User: The target is a DUF3806 domain-containing protein from Erythrobacter, possibly just one domain of it: MTFNISPLPEGQIRALRASFASLSSGSDETDFITVEEIQSTYDALLASKEMDEESLVALGVAFGEMICAQGDFEWVKLEDEYGSGPALALVGWDVVCSPIDMIEKRLEDGDAVDLVELCSDTIATIDRVVQAGEAGPRKP

The starting design is a 70-residue minibinder: SPVTARDLFVIARRIFHIKKLLRHPGDLSEEEMEELREELRELEEELAEKLKQAGITELEADNVEVKPPQ

In silico complex, binder last:
């Protein structure tokens, strides 16, 4: 058994989203963050070589929302042998991805990343795993 | 038997967490840190070998976890 999934309270997700909207120098009219703004934020953090946890989490949540736009995902609490935190589970399947960790790894490694491409690759990998029968159905 | 996505993700997840521990060692002793560095080298070699076997040059969607069918 490598992980367990449980509900993540919606208030926690809203707080994370609000944190990112605040850091993007907030639009007068909306908290809506474009894909271009998410990419620019990543590039700026990479260039500064300074990464505070608040900015990392906010960017990771924003990247997670890019993933949510591309498939039927829900925010969950993921618990495994390394700890617990927010993650995205494919509805109906025992497949999860950790968008905050994905961003952290790449920033720490100093990698230039096209986040649209990373999102597409993640979706393709998850689809391949499900179609190959490597993932079990997740009980409701 | 072929290399599965789960095989790759398990290794990649372990590598990620060892690297995180080494960046923020906290209470780890020098001996524990050296053991983690040795394990990291072994895991990175294993991942590279399994990627080659699967015909994959780089694991693009790391930090994905999968439970196989029951």
């Amino acid at each position: 058994m490598t992980f367990n999934i449980s509900p993540l309270p919606e208030g926690q997700i809203r707080a994370l989203r609000a944190s990112f909207a605040s850091l993007s120098s907030g639009s007068d009219e909306t908290d809506f963050i474009t894909v271009e703004e998410i990419q620019s934020t990543y590039d700026a953090l990479l260039a500064s070589k300074e990464m505070d946890e608040e900015s990392l989490v906010a960017l990771g949540v924003a990247f997670g929302e890019m993933i949510c736009a591309q498939g039927d995902f829900e925010w969950v609490k993921l618990e495994d042998e390394y700890g617990s935190g927010p993650a995205l589970a494919l509805v109906g399947w025992d497949v999860v991805c950790s968008p905050i960790d994905m961003i952290e790894k790449r920033l720490e490694d100093g990698d230039a990343v096209d986040l649209v491409e990373l999102c597409s690759d993640t979706i393709a990998t998850i689809d391949r795993v499900v179609q190959a029968g490597e993932a079990g159905p997740r009980k409701p | 038997s072929p290399v599965t996505a789960r095989d790759l993700f398990v290794i990649a997840r372990r590598i990620f967490h060892i690297k995180k521990l080494l960046r923020h060692p906290g209470d780890l002793s020098e001996e524990e840190m050296e053991e983690l560095r040795e394990e990291l080298r072994e895991l990175e070699e294993e991942l590279a070998e399994k990627l080659k076997q699967a015909g994959i040059t780089e694991l693009e969607a790391d930090n994905v976890e999968v439970k196989p069918p029951q």

Where do they meet?

Reply: The binder's first helix lies across the target's D80, Y82 and helical stretch from D101 to E108. A binder loop passes the target's K105 and D121, then leads into a short strand that pairs with the target's backbone at V96. Every structure and binding outcome here is computed, with nothing measured.

User: The first round is D62→N. The binder's loop residue D62 forms salt bridges with the target's K105 and R106. What happens?

Reply: The mutation is predicted to impair binding, so the starting design remains the baseline. No reliable pose emerges. Asparagine keeps the shape but drops the charge, which suggests this positive patch needs an acidic partner.

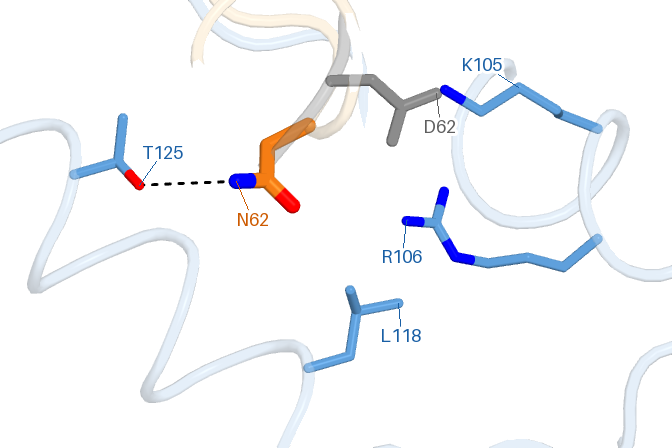
D62→N near the target's K105 and R106, with the old side chain gray, the new one orange and target residues blue. The close-ups each come from a single predicted structure, whose polar contacts are dashed; the text follows the consensus of the predictions, so the two can differ.

User: What about F16→A? F16, in the first helix, rests against the target's D101 and K105.

Reply: That is expected to hurt, and the binder's placement becomes uncertain. Charged residues have nonpolar stems that a ring can cover, and a methyl group probably cannot reach them.

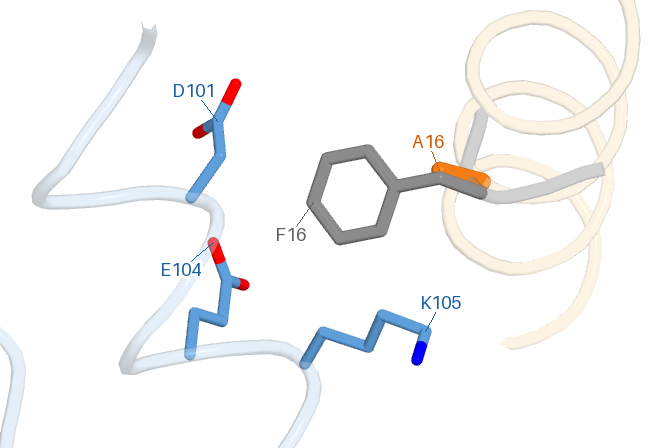
F16→A, overlaid on the earlier pose, with the target's D101, E104 and K105.

User: Further along that helix, R23 makes a salt bridge with the target's E108. How does R23→D fare?

Reply: Predicted binding is impaired, with no dependable pose. Reversing the charge likely turns attraction to the target's E108 into repulsion.

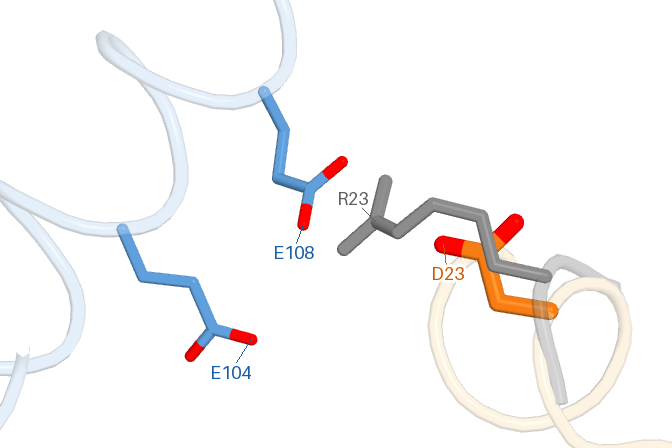
R23→D, overlaid on the earlier pose, with the target's E104 and E108.

User: The binder's I56 sits in a loop without lasting target contact. What does I56→Y do?

Reply: It is predicted to improve binding and joins the baseline. Y56 lies against the target's R128 and hydrogen-bonds to it, although the binder's R14 loses its packing on the target's Y82. The longer, polar-tipped side chain seems to reach a partner that isoleucine misses.

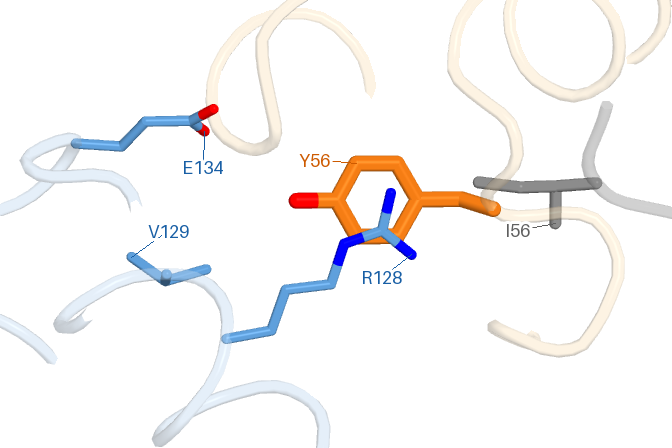
I56→Y beside the target's R128, V129 and E134.

User: And Y56→E, replacing that ring against the target's R128 with an acid?

Reply: Expect it to hurt a great deal; the baseline keeps Y56. The complex has no trustworthy pose. Glutamate could in principle pair with arginine, but it lacks the ring's broad surface and may be repelled by the target's nearby E134.

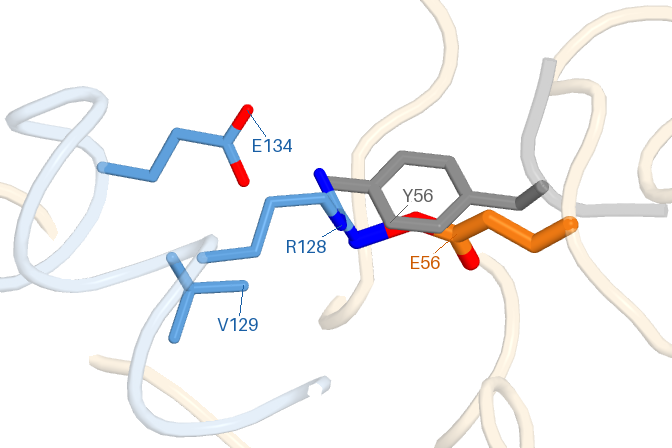
Y56→E beside the target's R128, V129 and E134.

User: In the baseline, F16 touches the target's D101, E104 and K105. How about F16→L?

Reply: Binding is predicted to be severely impaired, and the pose is unresolved. Hydrophobicity alone appears insufficient, so the flat ring may be what fits here.

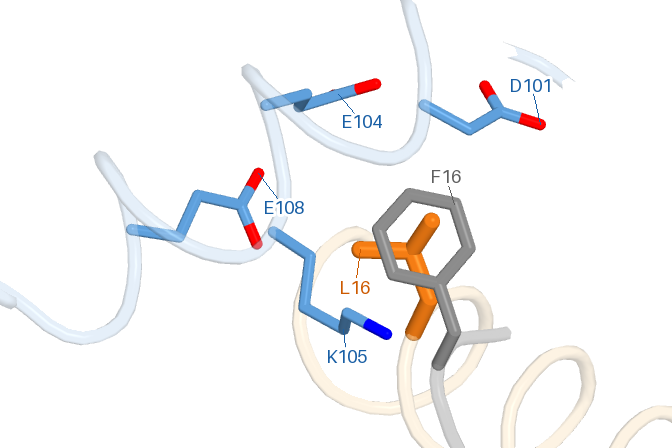
F16→L with the target's D101, E104, K105 and E108.

User: The binder's loop residue N63 shares a backbone hydrogen bond with the target's S98 and contacts D101 and M102. What comes of N63→D?

Reply: The mutation is expected to hurt. D63 still touches the target's M102 and gains salt bridges with K105 and R106, but loses S98 and D101. Perhaps the charge draws the loop toward the basic pair, already served by the binder's D62, at the expense of backbone pairing.

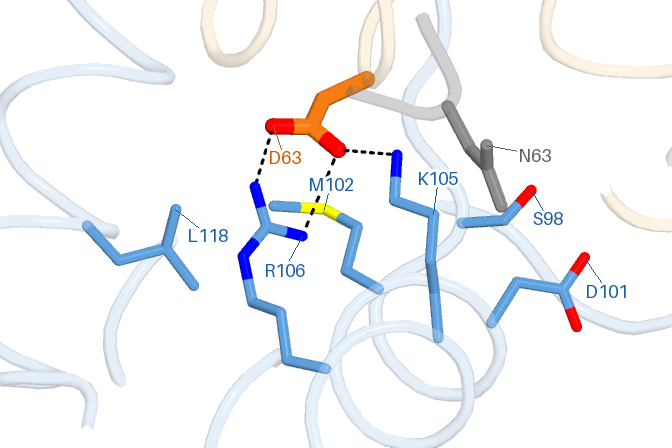
N63→D among the target's S98, D101, M102, K105 and R106.

User: Next is R13→L in the first helix. R13 forms salt bridges with the target's D80 and D101 and leans on Y82.

Reply: A large impairment of binding is predicted, and no convincing pose remains. Leucine can pair with neither acid, which likely removes an anchor for the helix.

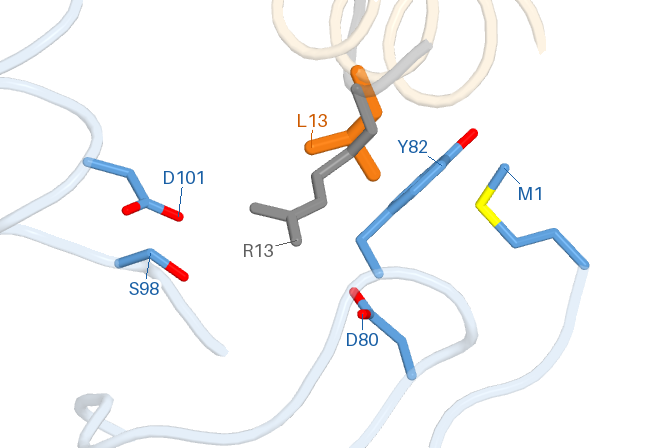
R13→L, overlaid on the earlier pose, with the target's D80, Y82 and D101.

User: What about L59→I? The binder's L59 is a loop residue with no consistent target contact.

Reply: This is predicted to improve binding greatly, so the baseline now carries I56→Y + L59→I. I59 only grazes the target's R106, L118 and D121. Elsewhere, the binder's E65 gains contact with the target's D80, while its V64 leaves the target's I126. These contacts don't explain the size of the gain; branching nearer the backbone might settle the loop.

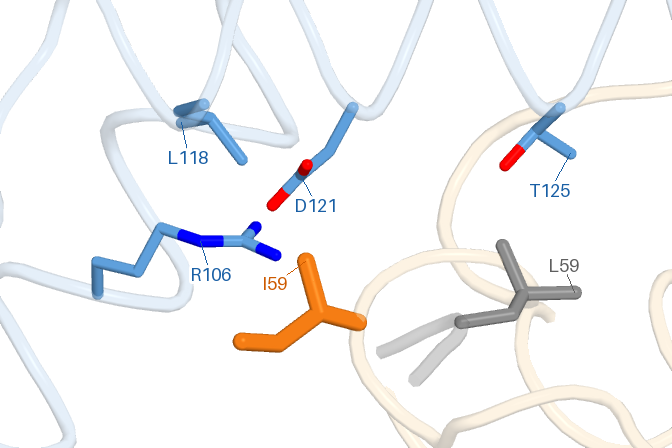
L59→I near the target's R106, L118, D121 and T125.

User: The binder's R14 just brushes the target's Y82 from the first helix. What happens with R14→P?

Reply: It is expected to hurt badly. P14 contacts the target's M1 and Y82, and the binder's F9 and V10 also meet M1. However, F9 leaves the target's T125 and V129, and the binder's N63 loses its backbone bond to the target's S98. Proline lacks a backbone NH and probably distorts the helix.

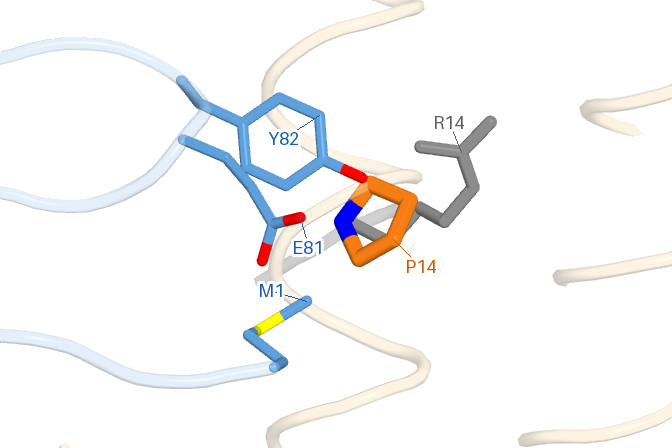
R14→P near the target's M1, E81 and Y82.

User: Early in that helix, A5 hydrogen-bonds through its backbone to the target's E134. How does A5→F do?

Reply: The prediction is for strongly impaired binding. F5 keeps that bond and presses on the target's T125, V129 and E134, while the binder's F9 loses T125 and V129. The binder's K20 also stops packing on the target's E104. The new ring seems to take F9's place and shift the helix.

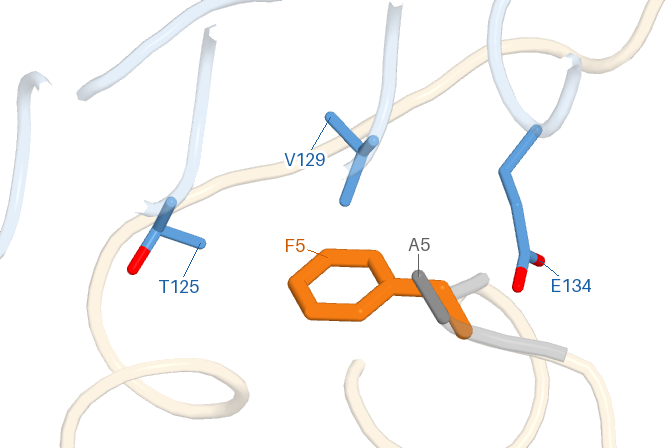
A5→F beside the target's T125, V129 and E134.

User: The binder's K67, just past the strand, touches the target's F3 and D94 and hydrogen-bonds to the backbones of F3, D94 and G136. What about K67→R?

Reply: The swap is predicted to impair binding sharply. R67 retains those contacts and adds a salt bridge with the target's D94. Meanwhile, the binder's N63 and E65 lose their packing on the target's D101 and D80, respectively. The bulkier tip may nudge the strand, though the contacts hardly account for so large a drop.

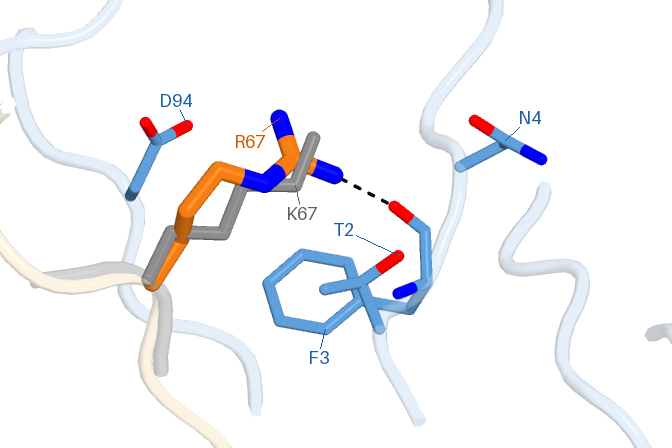
K67→R with the target's T2, F3, N4 and D94.

User: The binder's loop residue E60 now contacts the target's T125 and forms a salt bridge with R128. What does E60→V do?

Reply: Predicted binding is essentially unchanged, and the baseline keeps E60. V60 touches the target's D121 instead. The salt bridge appears dispensable, perhaps because the binder's Y56 also engages the target's R128.

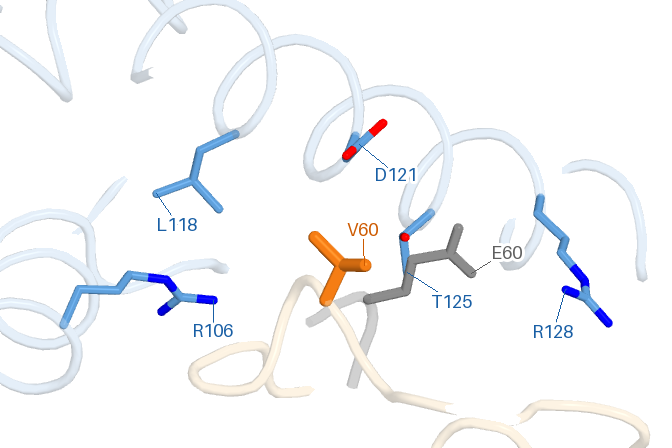
E60→V near the target's D121, T125 and R128.

User: And E65→W, in the strand? E65 pairs with the backbone of the target's V96 and touches F3 and D80, despite sharing D80's charge.

Reply: That is expected to hurt substantially. W65 keeps the backbone pairing and sits against the target's F3, L78 and V96. But the binder's N63 trades the target's S98 and D101 for R106, and the binder's F9 leaves the target's T125. The bulk likely displaces the preceding loop, outweighing any relief of charge repulsion.

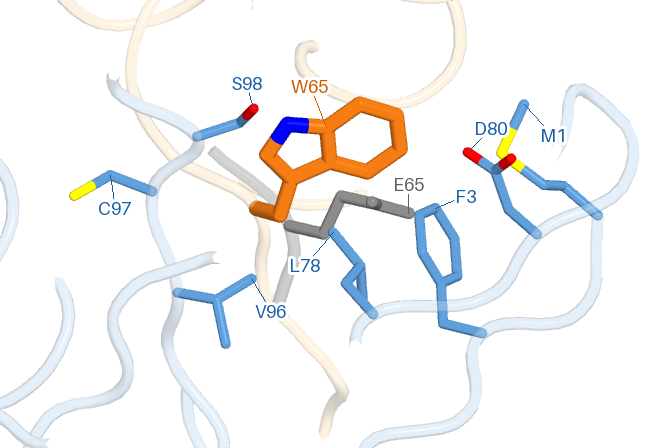
E65→W among the target's F3, L78, D80, V96 and S98.

User: How about A5→L, where alanine makes that backbone bond to the target's E134?

Reply: Here too, predicted binding is heavily impaired. L5 keeps the bond and reaches the target's V129, but the binder's F9 again loses the target's T125 and V129. The binder's D62 also loses its salt bridge with the target's R106. Both larger residues seem to crowd out F9.

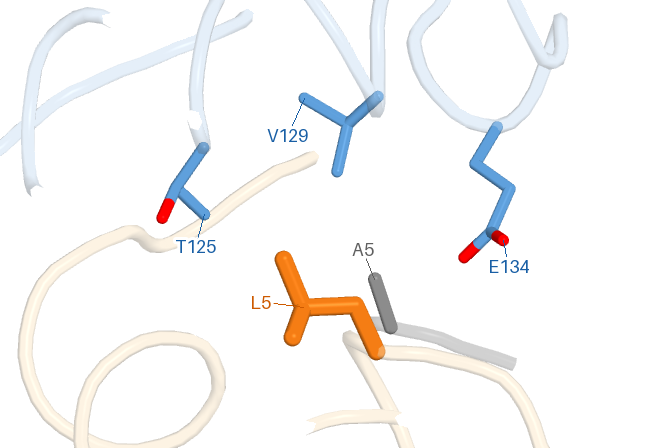
A5→L beside the target's T125, V129 and E134.

User: What happens with R13→M, at the arginine bridging the target's D80 and D101?

Reply: It is expected to hurt severely, leaving no credible pose. Methionine is long and flexible but, like leucine, uncharged. Together they point to arginine's charged, hydrogen-bonding tip as the important feature.

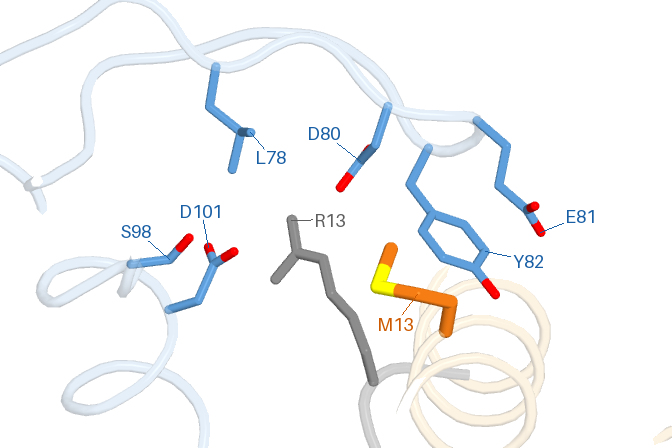
R13→M, overlaid on the earlier pose, with the target's D80, Y82 and D101.

User: And F16→N, swapping the ring over the target's D101, E104 and K105 for an amide?

Reply: This is predicted to impair binding greatly. N16 touches only the target's K105. The binder's K20 loses packing on the target's E104, though its R23 gains a salt bridge with the target's D109. All three replacements lack the ring, which suggests it matters, although size alone doesn't explain why alanine costs least.

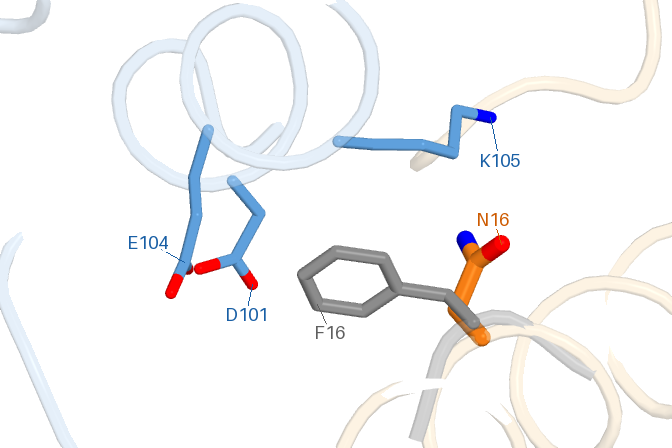
F16→N with the target's D101, E104 and K105.

User: Which design comes out best, then?

Reply: The baseline with I56→Y + L59→I. It has a confidently modelled interface and is predicted to bind far better than the start: SPVTARDLFVIARRIFHIKKLLRHPGDLSEEEMEELREELRELEEELAEKLKQAGYTEIEADNVEVKPPQ

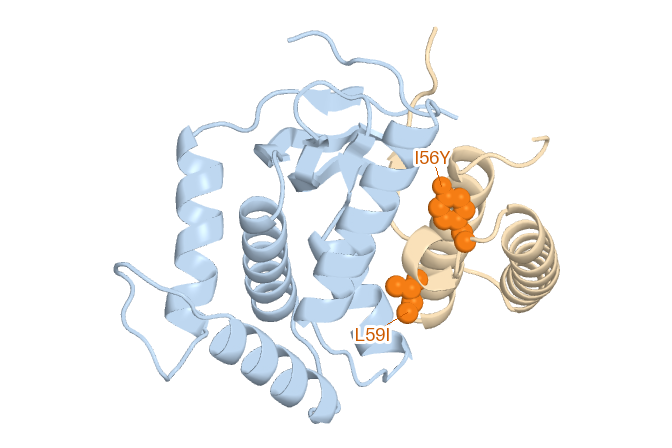
The final complex, with the target pale blue, the binder pale orange and the side chains changed from the start as orange spheres.

User: What does this target want from a binder?

Reply: Along the helix, the predictions favor R13 between the target's D80 and D101, the F16 ring across its D101, E104 and K105, and a positive R23 facing its E108. They also favor a small residue at binder position 5, apparently leaving room for F9 on the target's T125 and V129.

In the loop, they favor Y56 against the target's R128, isoleucine at 59, and an acidic D62 facing the target's K105 and R106. A neutral N63 preserves backbone pairing with the target's S98, which E65 and K67 continue at the target's V96 and D94. Binder position 60 tolerates either glutamate or valine.

The predictions argue against removing the charges at binder positions 13 and 62, placing acids at 23, 56 or 63, putting proline at 14, and adding bulk at 5, 65 or 67. A new contact is usually a poor trade here when it dislodges the existing packing or backbone bonds.